# Mutating a minibinder against a DUF5615 domain-containing protein

The target is a DUF5615 domain-containing protein from the Bacteroidota/Chlorobiota group.

Target sequence: MNWLVDAQLPPHLCKWLKIKGDYCIHVSELPSGIQLPDETLWQYAKKENLIIISKDRDFFDFSILRGSPPQILYINVGNCSNDRLLKIMNHVWKETIKAFAAGNSLVIITQSGIQKF

Starting binder sequence: SVRIVREQLEGDIAFDEQTAAEYEALLRSGSLSEEEQRRLERLIKSLKIAIPEKRRELRRVRAEERRNQ

Structure prediction before any mutation:
């Protein structure tokens, strides 16, 4: 799977995804990437067939209103360390990947599990 | 800890209820295409199924928290 990691998430998350064998870019790797509006990131991910991973409610709303592509992984875990985030993601990762492979447009990660749409 | 699980469940329920209310209001506005309406309706239905399940889990977690006090 191919990922675009939003600015509010750590670049270390891209390393974690690459270790799993996936392609990943962080928005900081794009020209003016951190400054790009959400609409521009959405259209870029659509064009490049990337799954957006973000904490930003805008991408949740875009997914509901517009559908896929792109698919969206919405991170809704509250304030936590990067270490805690990775532990949560490790716990749910198999289910998350299955959901996207089954064609779900949106997966939400919470501290208690995932929701799929 | 049990307290952290409780707080996360409370936040998840609040998110679901607020999202359902916001999207119900958007449906009433009459500004959406038929396809957008179907997607919102499906989401709202899913949230309304999920909320009671989360409230049952919250009751179990609250009972466990009280036992630990």
């Amino acid at each position: 799977m191919n990922w675009l990691v939003d600015a509010q998430l750590p670049p270390h998350l891209c390393k974690w995804l690459k270790i799993k064998g996936d392609y990943c870019i962080h928005v900081s790797e794009l020209p003016s990437g951190i400054q790009l509006p959400d609409e521009t990131l959405w259209q870029y991910a659509k064009k490049e067939n990337l799954i957006i991973i973000s904490k930003d409610r805008d991408f949740f709303d875009f997914s509901i209103l517009r559908g896929s592509p792109p698919q969206i992984l919405y991170i809704n875990v509250g304030n936590c360390s990067n270490d805690r985030l990775l532990k949560i993601m490790n716990h749910v990762w198999k289910e998350t990947i299955k959901a996207f492979a089954a064609g779900n447009s949106l997966v939400i990660i919470t501290q208690s599990g995932i929701q799929k749409f | 800890s049990v307290r952290i699980v409780r707080e996360q469940l409370e936040g998840d329920i609040a998110f679901d209820e607020q999202t359902a209310a916001e999207y119900e209001a958007l449906l009433r506005s009459g500004s959406l295409s038929e396809e957008e309406q179907r997607r919102l309706e499906r989401l709202i239905k899913s949230l309304k199924i999920a909320i009671p399940e989360k409230r049952r889990e919250l009751r179990r977690v609250r009972a466990e928290e009280r036992r630990n006090q």

All structures and binding outcomes here are computed predictions, not laboratory measurements.

## Trial 1: Y23L

With Y23L, in its first helix, the binder is predicted to bind far worse. Its Y23 lies against target F60 and I64 and hydrogen-bonds to target D61. The leucine variant cannot be placed reliably on the target, perhaps because leucine has neither tyrosine's reach nor its hydroxyl. Y23 stays.

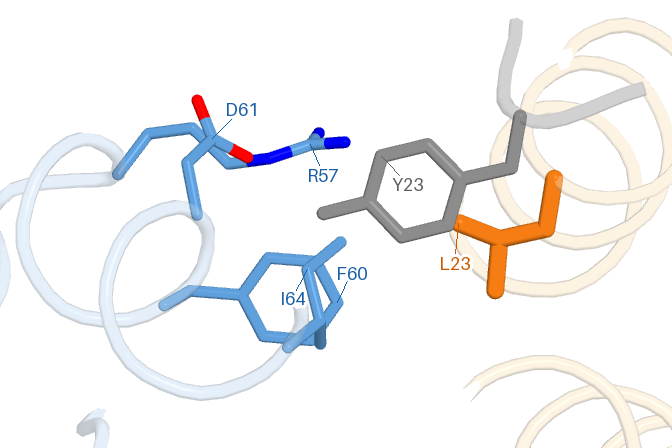
Y23L near target R57, F60, D61 and I64, with the old side chain in gray, the new one in orange and target residues in blue. Here and below, any dashes link polar atoms that lie close in one sampled model; only those that persist from model to model count as bonds in the text.

## Trial 2: D12Q and F15L

Together, the first-helix mutations D12Q and F15L are computed to be highly unfavorable. In the starting binder, D12 hydrogen-bonds to target S112, and F15 rests on target F60 and Y74. The variant has no dependable binding geometry, and the damage cannot be assigned to either mutation. Neither is kept.

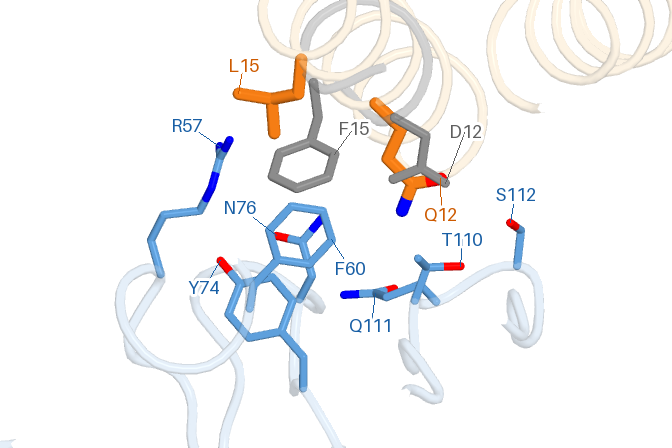
D12Q and F15L, laid onto the earlier design's pose, near target F60, Y74, N76 and S112.

## Trial 3: T19I

T19I, in the first helix, is predicted to strengthen binding. Threonine hydrogen-bonds to target R57 and touches target F60; isoleucine gives up the bond and keeps the contact with the ring. A larger, fully nonpolar side chain probably suits this aromatic neighbor better. The variant becomes the best design so far.

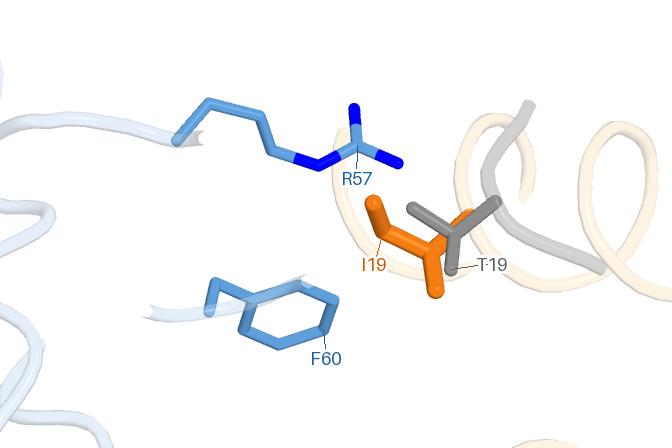
T19I beside target R57 and F60.

## Trial 4: K54E

The charge reversal K54E, in the second helix, is predicted to weaken binding greatly. Lysine hydrogen-bonds to target Q115, which glutamate only grazes. Being shorter and normally unable to donate a hydrogen bond, glutamate may be a poor substitute in this geometry. K54 remains.

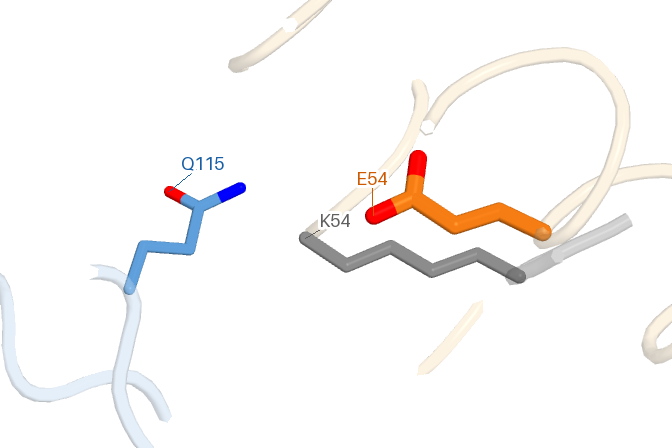
K54E beside target Q115.

## Trial 5: Y23N and K54R

A variant carrying Y23N and K54R is predicted to bind far worse than the best design so far. The binder's N23 loses target F60 and D61 and scarcely reaches target I64. Its R54 only brushes target S112 and Q115, without lysine's hydrogen bond. Both sites lose interactions, so either could be responsible, and both mutations are dropped.

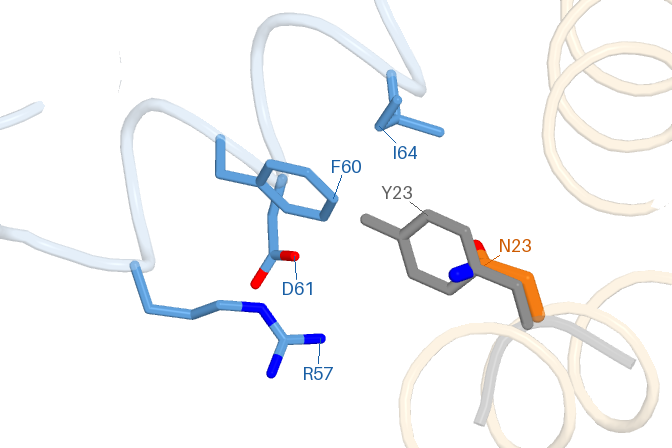
Y23N near target R57, F60, D61 and I64.

## Trial 6: L43S

L43S, in the second helix, is computed to be unfavorable. Leucine spans target I64 and F117, whereas serine reaches only I64. The binder's L47 picks up target F117, but its R39 and L40 no longer pack against target I64, and R39 also loses target G67. A small polar residue seems to loosen this hydrophobic cluster, so L43 stays.

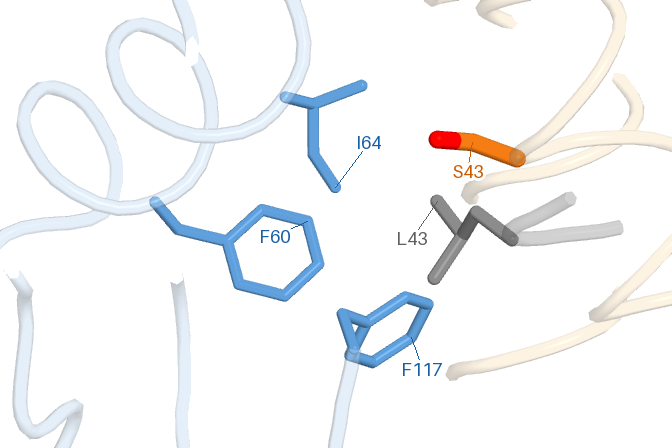
L43S among target F60, I64 and F117.

## Trial 7: D16F

With D16F, in the first helix, the design is predicted to bind better. Aspartate's hydrogen bond to target Q115 gives way to a ring lying against target T110 and Q115, and the binder's K54 gains a hydrogen bond to target S112. Polar side chains have carbon surfaces too, and covering them may be worth more than the original bond. D16F joins T19I in the best design so far.

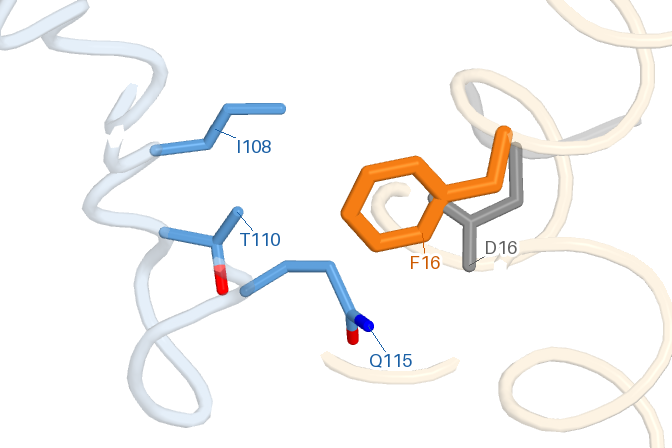
D16F near target I108, T110 and Q115.

## Trial 8: F15H and Y23W

Combining F15H with Y23W is predicted to weaken binding sharply. The binder's H15 hydrogen-bonds to target N76 but loses target Y74. Its W23 keeps target F60 and I64 and adds F117, but lacks the hydrogen bond to target D61. Elsewhere, binder R39 and K54 lose their bonds to the target's I64 backbone and S112, respectively. Keeping both positions aromatic is evidently not enough, though their effects cannot be separated. Neither mutation is retained.

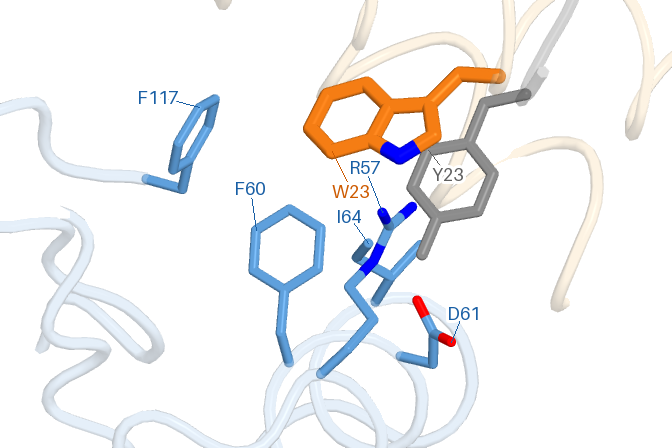
Y23W near target R57, F60, D61, I64 and F117.

## Trial 9: F15R

F15R is computed to be strongly unfavorable. Phenylalanine sits against target Y74 and N76, while arginine merely skims target N76, V77 and G78. A flexible, charged chain probably cannot reproduce the packing of the flat ring. F15 is kept.

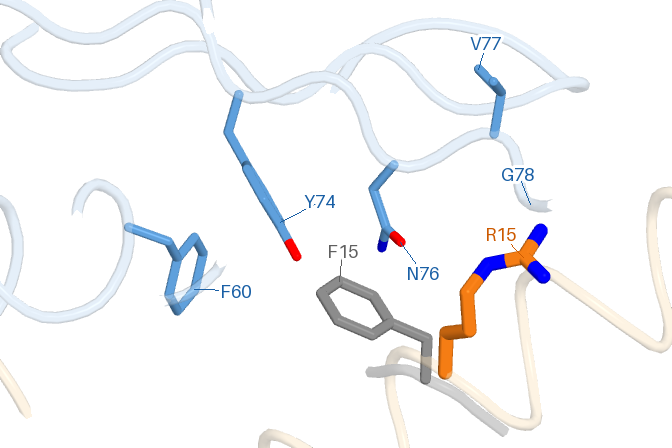
F15R near target F60, Y74, N76, V77 and G78.

## Trial 10: R39M

The second-helix mutation R39M is predicted to weaken binding. Arginine hydrogen-bonds to the backbone of target I64 and L65 and lies along target I64, R66 and G67. Methionine touches target L65 and R66 without those bonds. Binder F16 and L40 gain some packing, but K54 loses its bond to target S112. Arginine likely suits this spot because backbone carbonyls are exposed where the target's helix ends, and it stays.

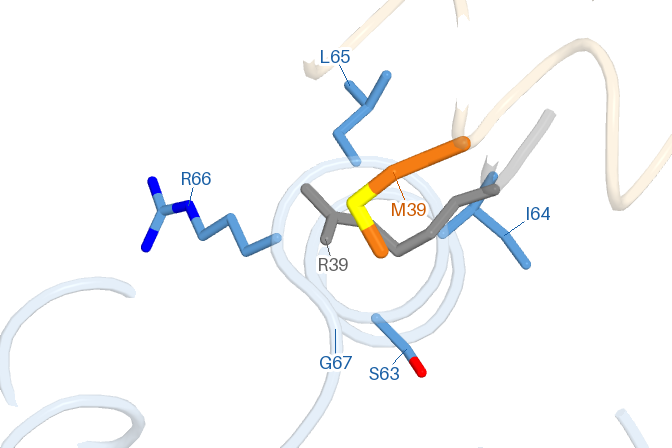
R39M beside target S63 through G67.

## Trial 11: R39K and L47Q

With R39K and L47Q, both in the second helix, the design is predicted to bind much worse. Lysine keeps the backbone bond to target L65 but loses target I64, R66 and G67. Glutamine trades leucine's contact with target F117 for a hydrogen bond to target Q115, and the binder's S46 also leaves F117. Modest gains in packing elsewhere apparently do not compensate. The pair is discarded with each mutation's share unknown.

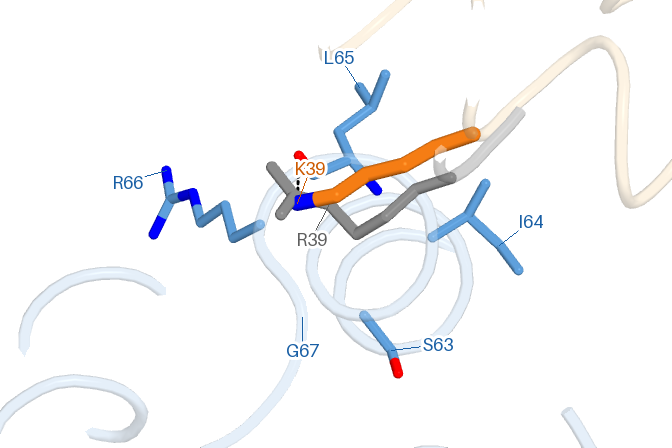
R39K beside target S63 through G67.

## Trial 12: F15Y

F15Y is computed to be unfavorable. Tyrosine stays against target N76 but loses target Y74, while a backbone bond from the binder's R39 shifts from target I64 to R66. The added hydroxyl may keep the ring from seating as before. Histidine and arginine also lose target Y74, which suggests that this contact matters. F15 remains.

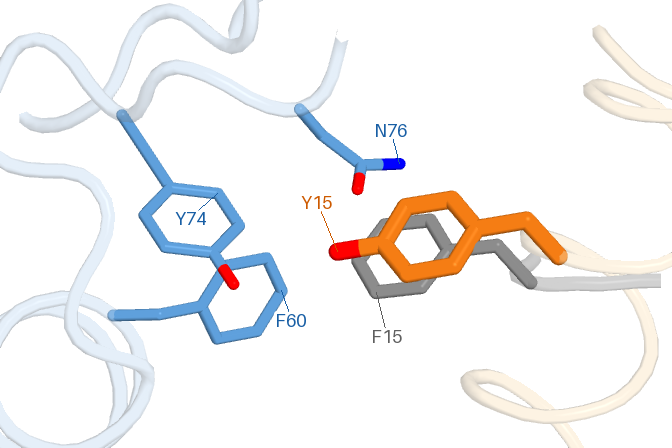
F15Y near target F60, Y74 and N76.

## Trial 13: L40S

L40S, in the second helix, is predicted to strengthen binding. Leucine rests on target I64, whereas serine hardly meets target I64 or L65. The binder's L43 now reaches target F60, though its R39 loses the backbone bond to target I64. Less bulk may let the helix settle differently, but the contacts do not clearly explain the gain. L40S is carried forward.

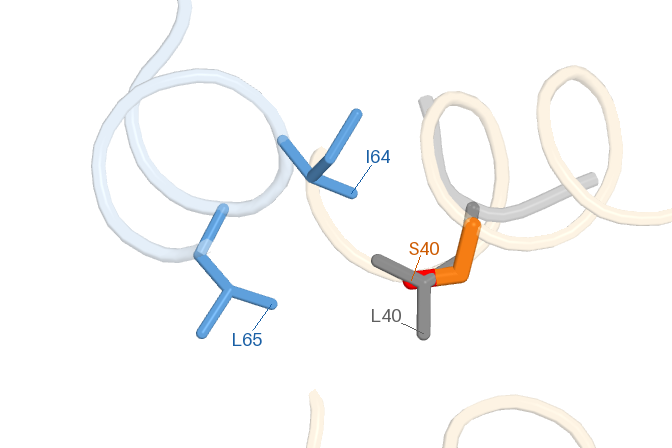
L40S beside target I64 and L65.

## Trial 14: F15R

Made again, now alongside S40, F15R gives a design predicted to bind worse. Arginine touches target V77 in place of Y74 and N76. The binder's D12 gains contacts with target Q111, and its R42 replaces its S46 against target F117. The penalty is milder than in trial 9, but loss of the ring's packing is again a likely cause. F15 stays.

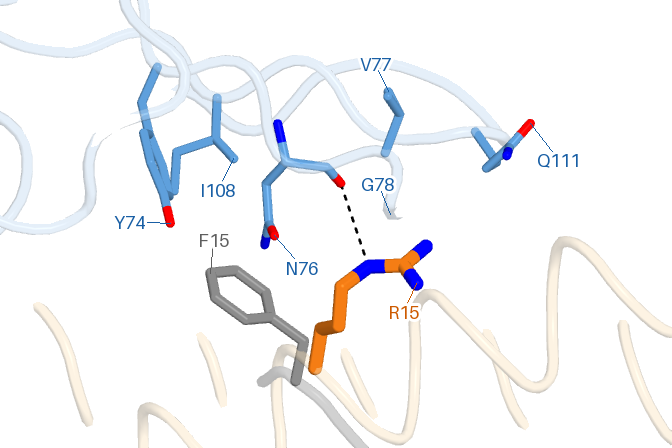
F15R near target Y74, N76, V77, G78, I108 and Q111.

## Trial 15: E36Q

E36Q, in the second helix, leaves predicted binding about the same. Both side chains touch target L65, and glutamine adds a hydrogen bond to its backbone. Binder R39, S46 and K54 gain hydrogen bonds too. Such bonds may bring little net benefit when they replace bonds to water. The mutation is not adopted.

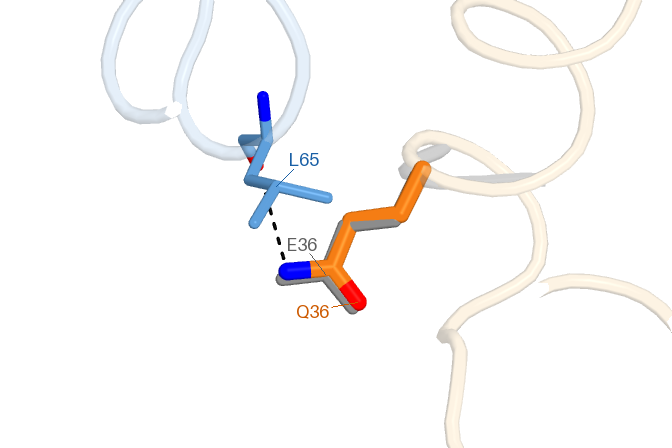
E36Q beside target L65.

## Trial 16: R39W

R39W is predicted to weaken binding severely. Tryptophan still meets target I64 and G67, but loses target R66 and the bond to the backbone of target L65. As with methionine, nonpolar bulk seems unable to replace a long, flexible hydrogen-bond donor. R39 is retained.

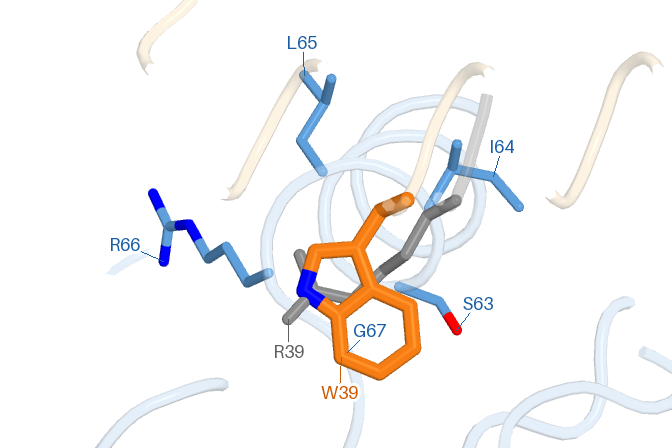
R39W beside target S63 through G67.

## Trial 17: S46Q

The second-helix mutation S46Q is computed to be roughly neutral. Glutamine preserves serine's contact with target F117 and adds a hydrogen bond to the backbone of target K116. The cost of ordering a longer side chain may cancel that gain. The best design so far keeps S46.

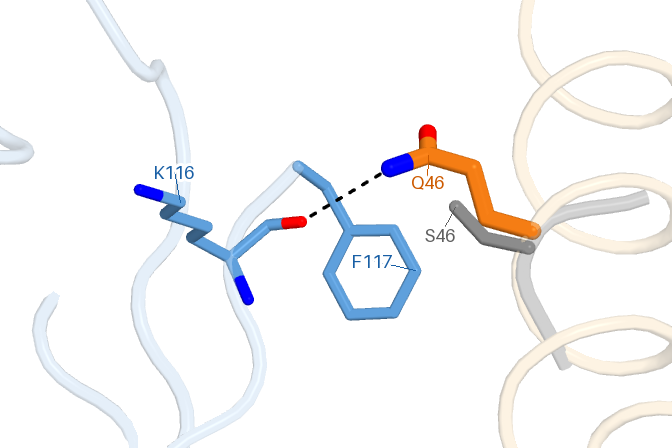
S46Q beside target K116 and F117.

## Trial 18: D12E and E36K

The variant with D12E and E36K is predicted to bind far worse. The binder's E12 keeps aspartate's interactions with target T110 and S112 and adds a backbone bond to target Q111. Its K36 touches target L65, just as glutamate does. These contacts do not explain the loss; strain from the longer acid and the charge reversal are both possible causes. Neither mutation is kept.

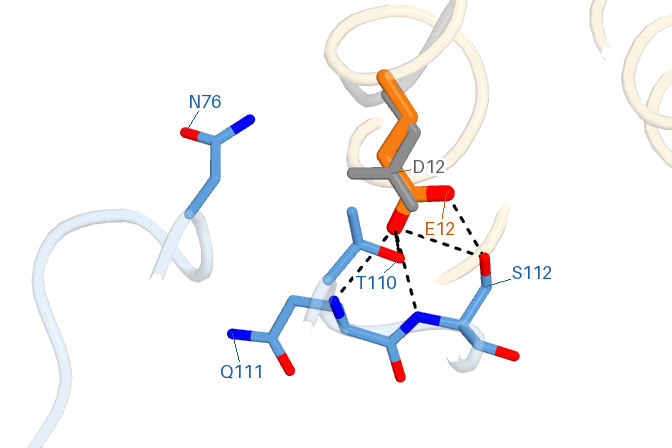
D12E near target N76, T110, Q111 and S112.

## Trial 19: Q8G and A20V

Q8G and A20V, both in the first helix, are together computed to be favorable. Glycine gives up glutamine's hydrogen bond and nearly all its contact with target Q111, while neither residue at binder position 20 touches the target consistently. Elsewhere, binder L9 meets target S112, and binder D12 and K54 gain bonds to the backbone of target Q111 and S112, respectively. The binder may fit this loop more closely, although neither mutation can be credited alone. Both are kept.

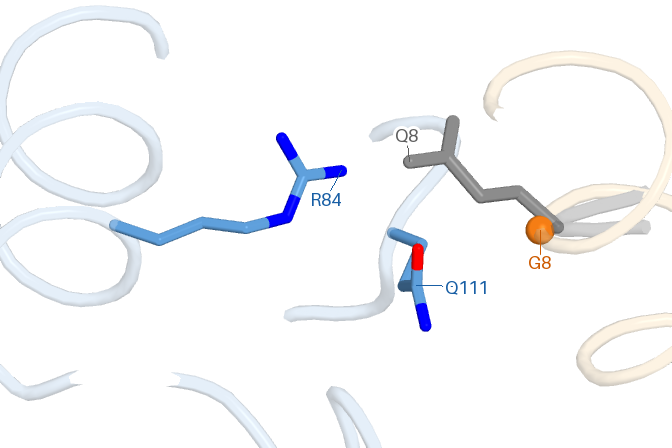
Q8G near target R84 and Q111.

## The design with Q8G, D16F, T19I, A20V and L40S

The best design overall carries these five mutations. It is predicted to bind far better than the starting design, and its interface is modelled with confidence.

Final binder sequence: SVRIVREGLEGDIAFFEQIVAEYEALLRSGSLSEEEQRRSERLIKSLKIAIPEKRRELRRVRAEERRNQ

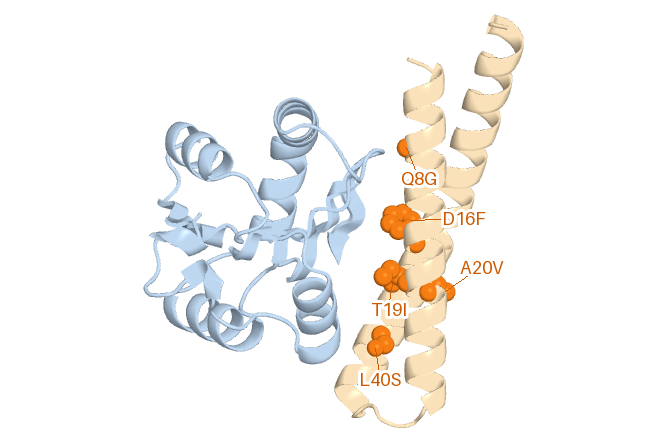
The whole final complex, with the target in pale blue, the binder in pale orange and the side chains that differ from the start as orange spheres.

## What this target wants from a binder

The predictions favor a hydrophobic center over target F60, I64 and F117, supplied by binder I19, Y23, L43 and L47. Isoleucine is preferred to threonine at position 19, and leucine to serine at 43. Tyrosine at 23 combines packing with a hydrogen bond to target D61. Every variant replacing it is computed to be much worse, though only leucine is tested alone. Phenylalanine is favored both at binder position 15, against target Y74 and N76, and at 16, against target T110 and Q115.

Around this center, the predictions favor particular polar partners. Binder R39 bonds to the backbone of target I64 and L65, while binder D12 and K54 engage the target's T110 to S112 segment. Binder E22 forms a salt bridge with target R57, although no trial tests its value. Small residues suit some edge positions: serine at 40, and glycine at 8 when paired with valine at 20.

The changes to avoid, on these predictions, are replacing the binder's F15 or Y23, even with another aromatic residue, putting methionine or tryptophan at 39, making position 43 small and polar, reversing the charge at 54, and introducing the pairs R39K with L47Q or D12E with E36K. Extra hydrogen bonds from positions 36 and 46 bring no clear predicted gain. The favored binder covers the target's nonpolar surfaces closely while keeping its polar anchors at the target's helix end and loop.